A nanobody against a putative colanic acid biosynthesis acetyltransferase

The target was a bacterial protein annotated as a putative acetyltransferase of colanic acid biosynthesis. The site lay toward its C-terminus, on strand segments and adjoining loops rich in basic and hydrophobic side chains. All structures and outcomes here were computed, and none was measured.

Target sequence: MSSKACLGPRVNCYCIAPVVLGERVVVSQGVHLCTGSHNYNSITFSLYAKPITIESDAWICSEAFVGPGVSVGEGTVIGARAVVIRSQPRWMVCAGNPARPLKARIHPKAVDSHSGDTQI

Starting nanobody: QVQLVESGGGLVQAGGSLRLSCAASGSTSSIYAMGWYRQAPGKQRDFLAVIFSDGRTSYADSVKGRFTISRDNAKNTAYLQMNSLKVEDTAVYYCAAQGEGDDFFAYWGQGTQVTVSS

Numbering runs sequentially along each chain, without an antibody scheme. The site spanned target Ser87 to Met92 and Arg100 to Pro108. Every swap was made in the nanobody, and each mutant was compared with the baseline, the best design up to that point.

1. The first mutant was Tyr32Val + Tyr59Gly + Phe104Leu. Tyr32, in CDR1, lay against target Ala104, Arg105 and Ile106 and hydrogen-bonded to the Arg105 and His107 backbone. Tyr59 (CDR2) grazed target Pro89, and Phe104 (CDR3) rested on target Leu102. On this prediction, the swaps made binding about the same, so the baseline stayed. Val32 kept only target Ile106, which nanobody Phe52 now also reached; Gly59 still grazed Pro89, and Leu104 brushed target Lys103. Either the lost contacts mattered little or the effects cancelled.

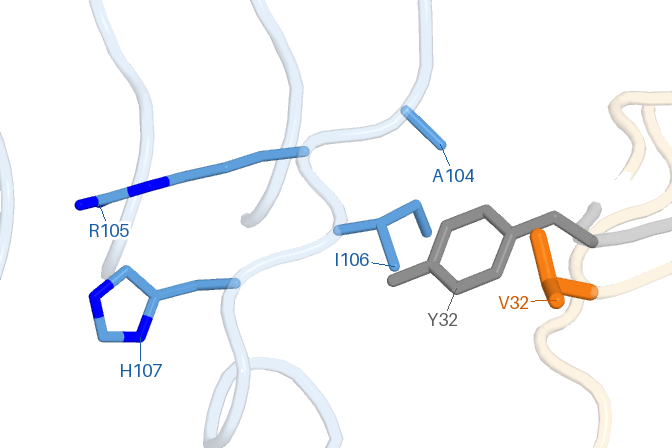
Tyr32Val beside target Ala104, Arg105, Ile106 and His107, with the old side chain gray, the new one orange and the target blue. Each close-up shows one of several predicted models, with close polar atoms joined by dashes; only those that persist from model to model count as bonds in the text.

2. Ser58Glu changed a CDR2 serine that sat against target Arg90 and hydrogen-bonded to its backbone. The swap rendered the nanobody a weaker predicted binder and was dropped. The complex could not be placed reliably. Glutamate beside arginine looks attractive, but its longer side chain probably could not replace a short hydroxyl bonded to the main chain.

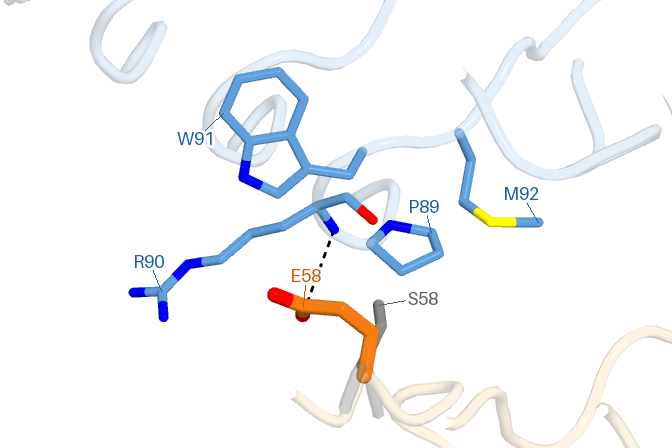
Ser58Glu with target Pro89, Arg90, Trp91 and Met92.

3. Phe104Met, alone, replaced the CDR3 ring resting on target Leu102. The calculation suggested better binding, and this became the baseline. Met104 left Leu102 and only brushed target Lys103, so the contacts did not explain the gain.

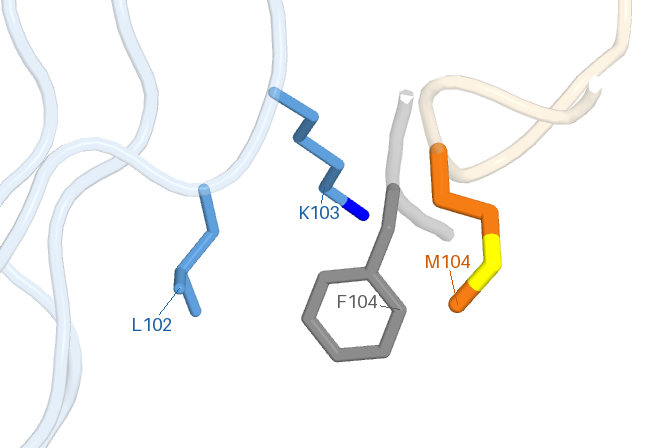
Phe104Met near target Leu102 and Lys103.

4. Next came Thr57Ile + Glu100Ile + Met104Arg. Thr57 (CDR2) bonded to target Arg90 through its backbone; in CDR3, Glu100 had no persistent contact and Met104 brushed target Lys103. The short version was likely better binding, and all three were carried forward. Ile57 kept the bond, as a main-chain contact allows, Arg104 still brushed Lys103, and Ile100 just reached target Ile106. A hydrophobic neighbor may have suited Ile106, but no swap could be credited separately.

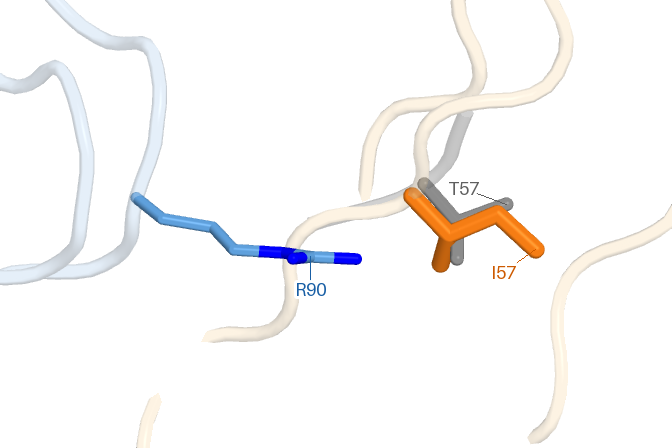
Thr57Ile beside target Arg90.

5. Val50Gly + Ser58Lys + Gly101Arg altered a CDR2 valine grazing target Met92, the serine bonded to target Arg90, and a CDR3 glycine with no regular partner. Once they were made, the modelled interaction was severely undermined, and the baseline stood. No dependable binding mode emerged. Losing the serine hydroxyl again was a plausible cause, as was adding positive charge against a basic site.

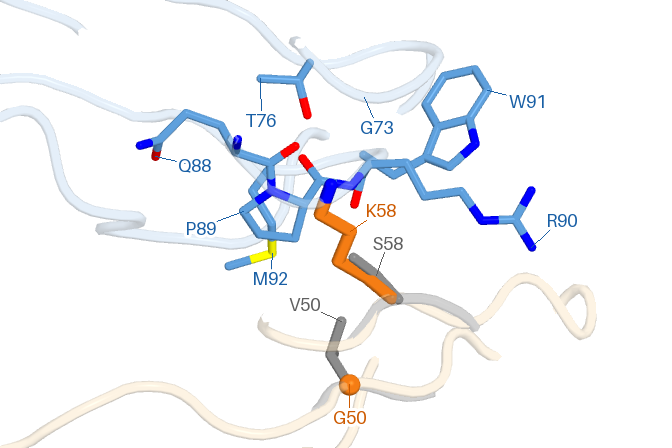
Ser58Lys and Val50Gly overlaid on the baseline pose, near target Pro89, Arg90, Trp91 and Met92.

6. Asp103Arg reversed the charge of a CDR3 residue whose backbone bonded to target Lys103. On this prediction, binding would be weaker, so the aspartate stayed. The backbone bond survived, which pointed to the side chain: arginine may have been unwelcome beside a lysine.

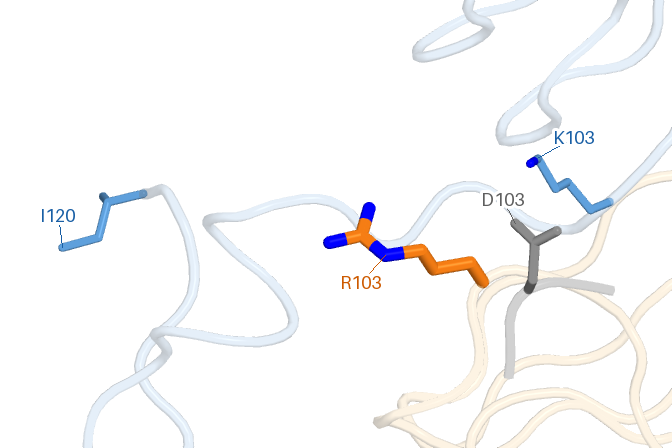
Asp103Arg with target Lys103 and Ile120.

7. Val50Tyr put a large ring where valine had lightly touched target Met92. It rendered the nanobody a far weaker predicted binder and was discarded. Tyr50 pressed against target Met92 and Ala104, while nanobody Phe105 lost its contact with target Lys103. The extra bulk probably disturbed the surrounding fit.

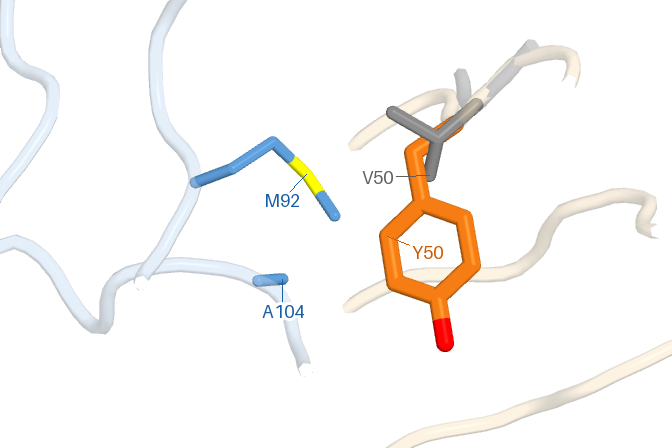
Val50Tyr against target Met92 and Ala104.

8. Ile100Val shortened the CDR3 side chain that just reached target Ile106. The calculation suggested essentially unchanged binding, and isoleucine was retained. Valine made the same glancing contact, so the extra carbon apparently contributed little.

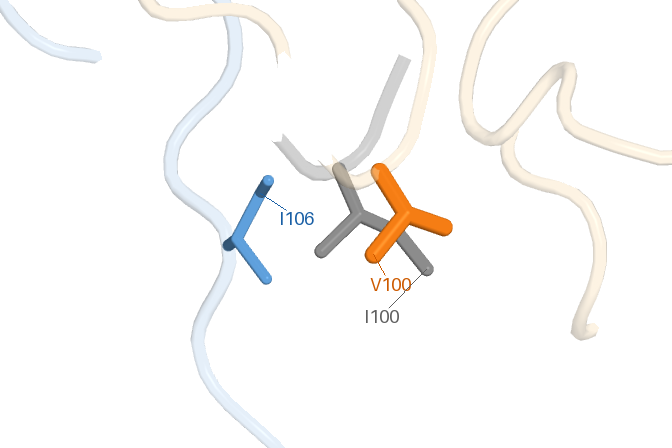
Ile100Val next to target Ile106.

9. Asp103Val returned to the residue whose backbone bonded to target Lys103. In short, binding was likely much worse, and the baseline held. The model found no trustworthy arrangement. Since neutral valine fared worse than arginine, charge alone could not explain this position; a side chain branched near the backbone may also have distorted CDR3.

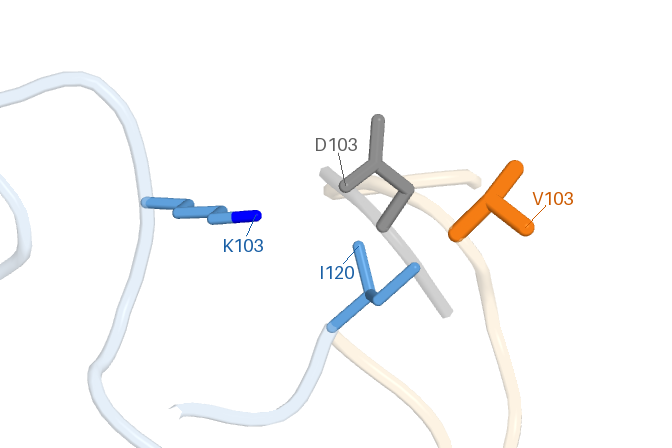
Asp103Val overlaid on the baseline pose, with target Lys103 and Ile120.

10. Tyr32Gly removed the CDR1 ring, which at this stage lay against target Ile106 and bonded to the Arg105 backbone. With this swap, the modelled interaction was strengthened, giving a new baseline. Gly32 only skimmed Ile106, but nanobody Phe52 now settled against it, as it had with Val32, and nanobody Arg56 gained hydrogen bonds to the backbone of target Arg105 and Ile106. The tyrosine had probably kept this target loop from closing onto CDR2.

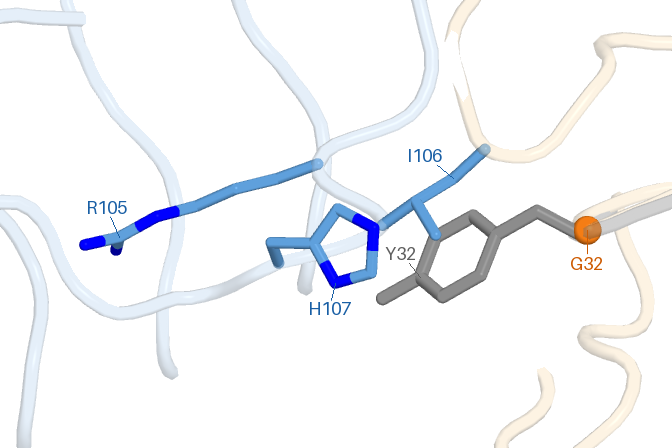
Tyr32Gly beside target Arg105, Ile106 and His107.

11. In Ile57Thr + Gly99Leu + Arg104Tyr, the old Ile57 had a backbone bond to target Arg90, while Gly99 and Arg104 of CDR3 skimmed target Ile106 and Lys103, respectively. The prediction was weaker binding, and none was kept. The new residues made the same contacts, and nanobody Asp103 leaned onto target Lys103. However, framework Gln44 and Arg45 lost contacts with target Arg100, and nanobody Arg56 lost its bond to target Arg105. Those indirect losses may have been the cost, though the responsible swap was unclear.

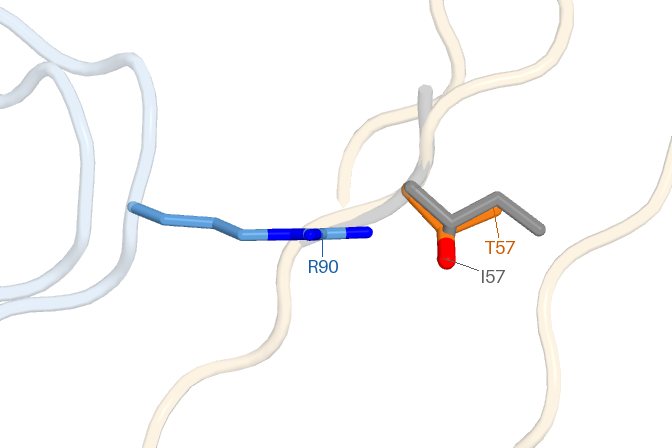
Ile57Thr beside target Arg90.

12. Ala33Leu + Phe52Asp + Ser58Gly changed a CDR1 alanine grazing target Ala104 and Ile106, a CDR2 ring nestled against those two and Trp91, and the serine bonded to target Arg90. The swaps made the nanobody far less potent as a predicted binder and were rejected. Its position on the target became uncertain. A carboxylate in a hydrophobic patch seemed a likely problem, although crowding at 33 or the missing hydroxyl could have contributed.

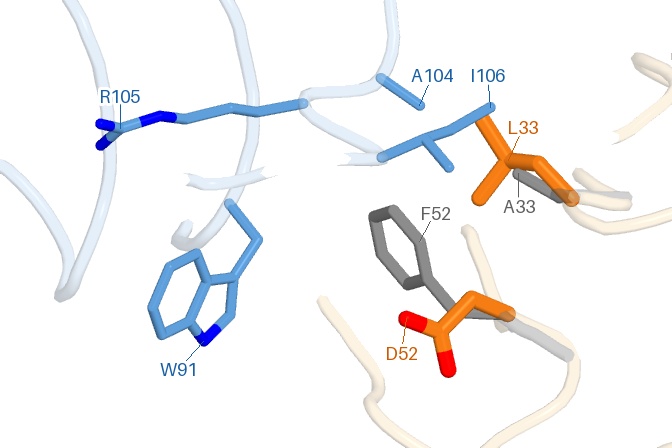
Phe52Asp and Ala33Leu overlaid on the baseline pose, among target Trp91, Ala104, Arg105 and Ile106.

13. Gly101Ser + Phe105Tyr + Ala106Ser added hydroxyls along CDR3. Of the old residues, only Phe105 had steady contacts, with target Lys103 and Ala104. The calculation pointed to better binding, and the mutant became the baseline. None of the new residues touched the target consistently. Nanobody Gln98 gained contact with target Lys103, while Ile100 stopped resting against target His107 and Asp103 lost its backbone bond to Lys103. The loop may have resettled, but the contacts offered no clear explanation.

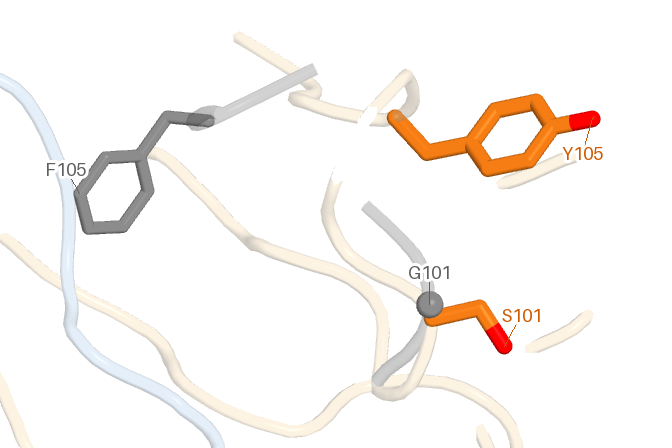
Phe105Tyr and Gly101Ser, with the earlier nanobody overlaid on the new pose and no target residue near enough to draw.

14. Val50Leu + Ile57Ala + Ile100Phe followed. Val50 lightly touched target Met92 and Ala104, Ile57 grazed target Arg90, and Ile100 had a backbone bond to target His107. The short version was likely far worse binding, so nothing was adopted. The nanobody shifted: Leu50 pressed into Met92 and Ala104, Ala57 bonded to Arg90 through its backbone, and Phe100 skimmed target Ile106 and Val111. Nanobody Arg56 lost target Trp91 and its bond to Ile106, and Gln98 lost target Lys103. Crowding at 50 would fit the tyrosine result, but was not isolated here.

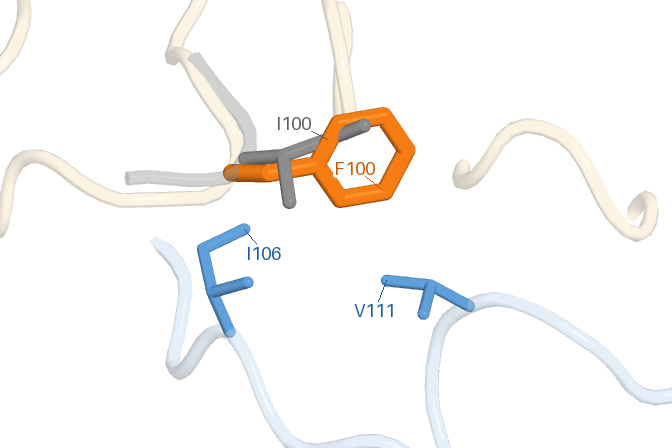
Ile100Phe near target Ile106 and Val111, with the earlier nanobody overlaid on the new pose.

15. Ala33Met + Phe52Asp + Arg56Trp again replaced the alanine beside target Ala104 and Ile106 and the ring against those residues and Trp91. Arg56, in CDR2, lay along target Trp91 and Pro108 and bonded to the Arg105 and Ile106 backbone. After these swaps, the modelled interaction was badly undermined, and the baseline remained. No convincing complex formed. Tryptophan lacks arginine's spread of hydrogen-bond donors, though the other swaps might have sufficed to cause this.

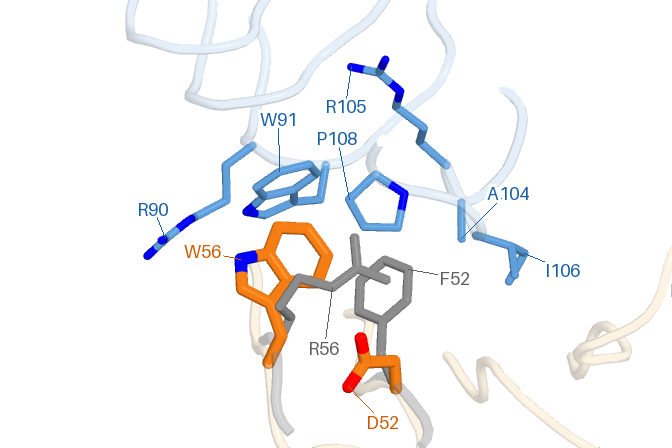
Arg56Trp and Phe52Asp overlaid on the baseline pose, with target Trp91, Arg105, Ile106 and Pro108 among the residues drawn.

16. Arg56Ala + Ser58Asp + Gln98Glu replaced side chains bonded to the target backbone: Arg56 at Arg105 and Ile106, Ser58 at Arg90, and Gln98 at Ala104. Gln98, in CDR3, also lay against target Lys103, Ala104 and Ile106. On this prediction, binding would be far weaker, and the mutant was set aside. The nanobody could not be docked with confidence. Alanine and carboxylates cannot donate side-chain hydrogen bonds to backbone carbonyls, and charge attraction apparently did not compensate.

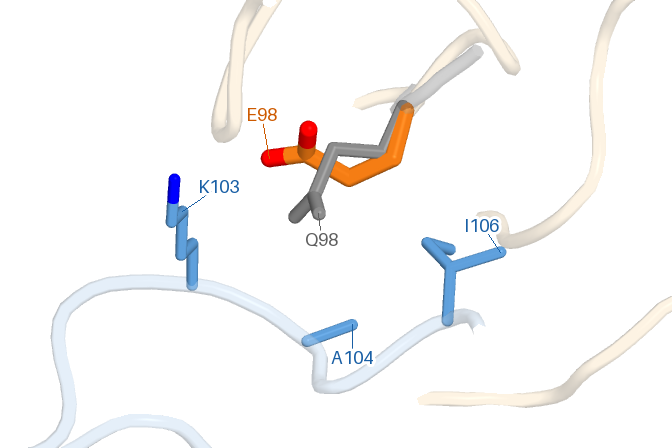
Gln98Glu overlaid on the baseline pose, with target Lys103, Ala104 and Ile106.

17. Phe52Ile exchanged the ring contacting target Trp91, Ala104 and Ile106 for an aliphatic side chain. It rendered the nanobody a far weaker predicted binder and was not kept. The binding mode moved, leaving Ile52 against target Thr44 and Leu47. Hydrophobicity alone seemed insufficient; the broad, flat ring was probably needed, consistent with both Asp52 mutants.

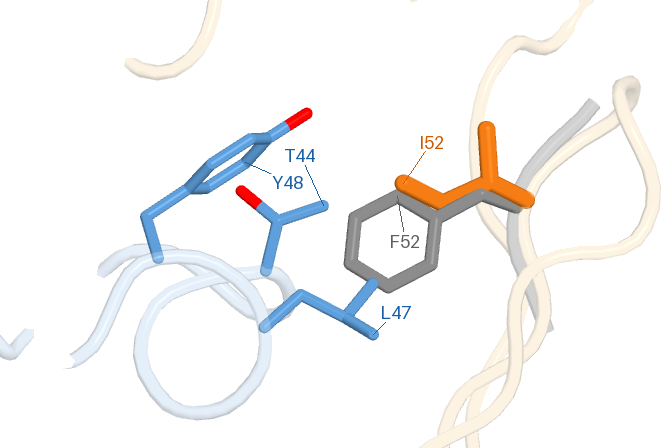
Phe52Ile near target Thr44, Leu47 and Tyr48, with the earlier nanobody overlaid on the new pose.

The best design was mutant 13, carrying Tyr32Gly + Thr57Ile + Glu100Ile + Gly101Ser + Phe104Arg + Phe105Tyr + Ala106Ser. It was predicted to bind far better than the start, with a confidently modelled interface.

Final nanobody: QVQLVESGGGLVQAGGSLRLSCAASGSTSSIGAMGWYRQAPGKQRDFLAVIFSDGRISYADSVKGRFTISRDNAKNTAYLQMNSLKVEDTAVYYCAAQGISDDRYSYWGQGTQVTVSS

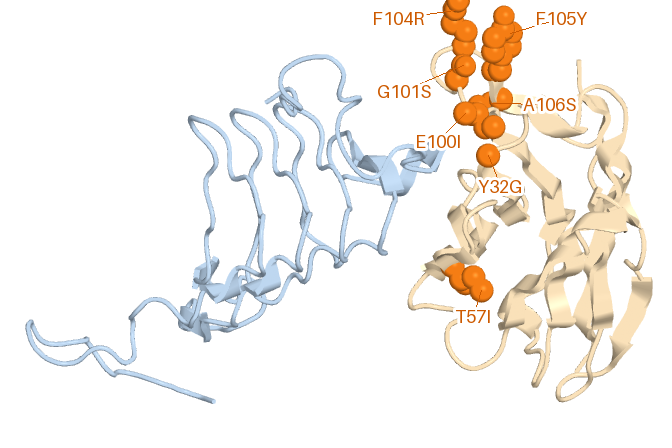
The final complex, with the target pale blue, the nanobody pale orange and side chains differing from the start as orange spheres.

The predictions favored an interface centered on CDR2: an aromatic Phe52 against target Trp91, Ala104 and Ile106, a small hydroxyl at Ser58 for the target Arg90 backbone, and Arg56 reaching the target Arg105 and Ile106 backbone. In CDR3, Gln98 bonded to target Ala104 and the Ile100 backbone to target His107; Arg56 and Gln98 were never swapped alone. The unvaried framework also contributed, with Gln44, Arg45 and an Asp46 salt bridge holding target Arg100, and Phe47 covering target Pro89, Met92 and Pro101.

Around these anchors, the predictions favored glycine at nanobody position 32, valine at 50, aspartate at 103, isoleucine or valine at 100, and methionine over phenylalanine at 104, where arginine ended up. They argued against bulk at 50, losing the ring at 52, and trading backbone hydrogen bonds for acidic side chains simply because the site was basic.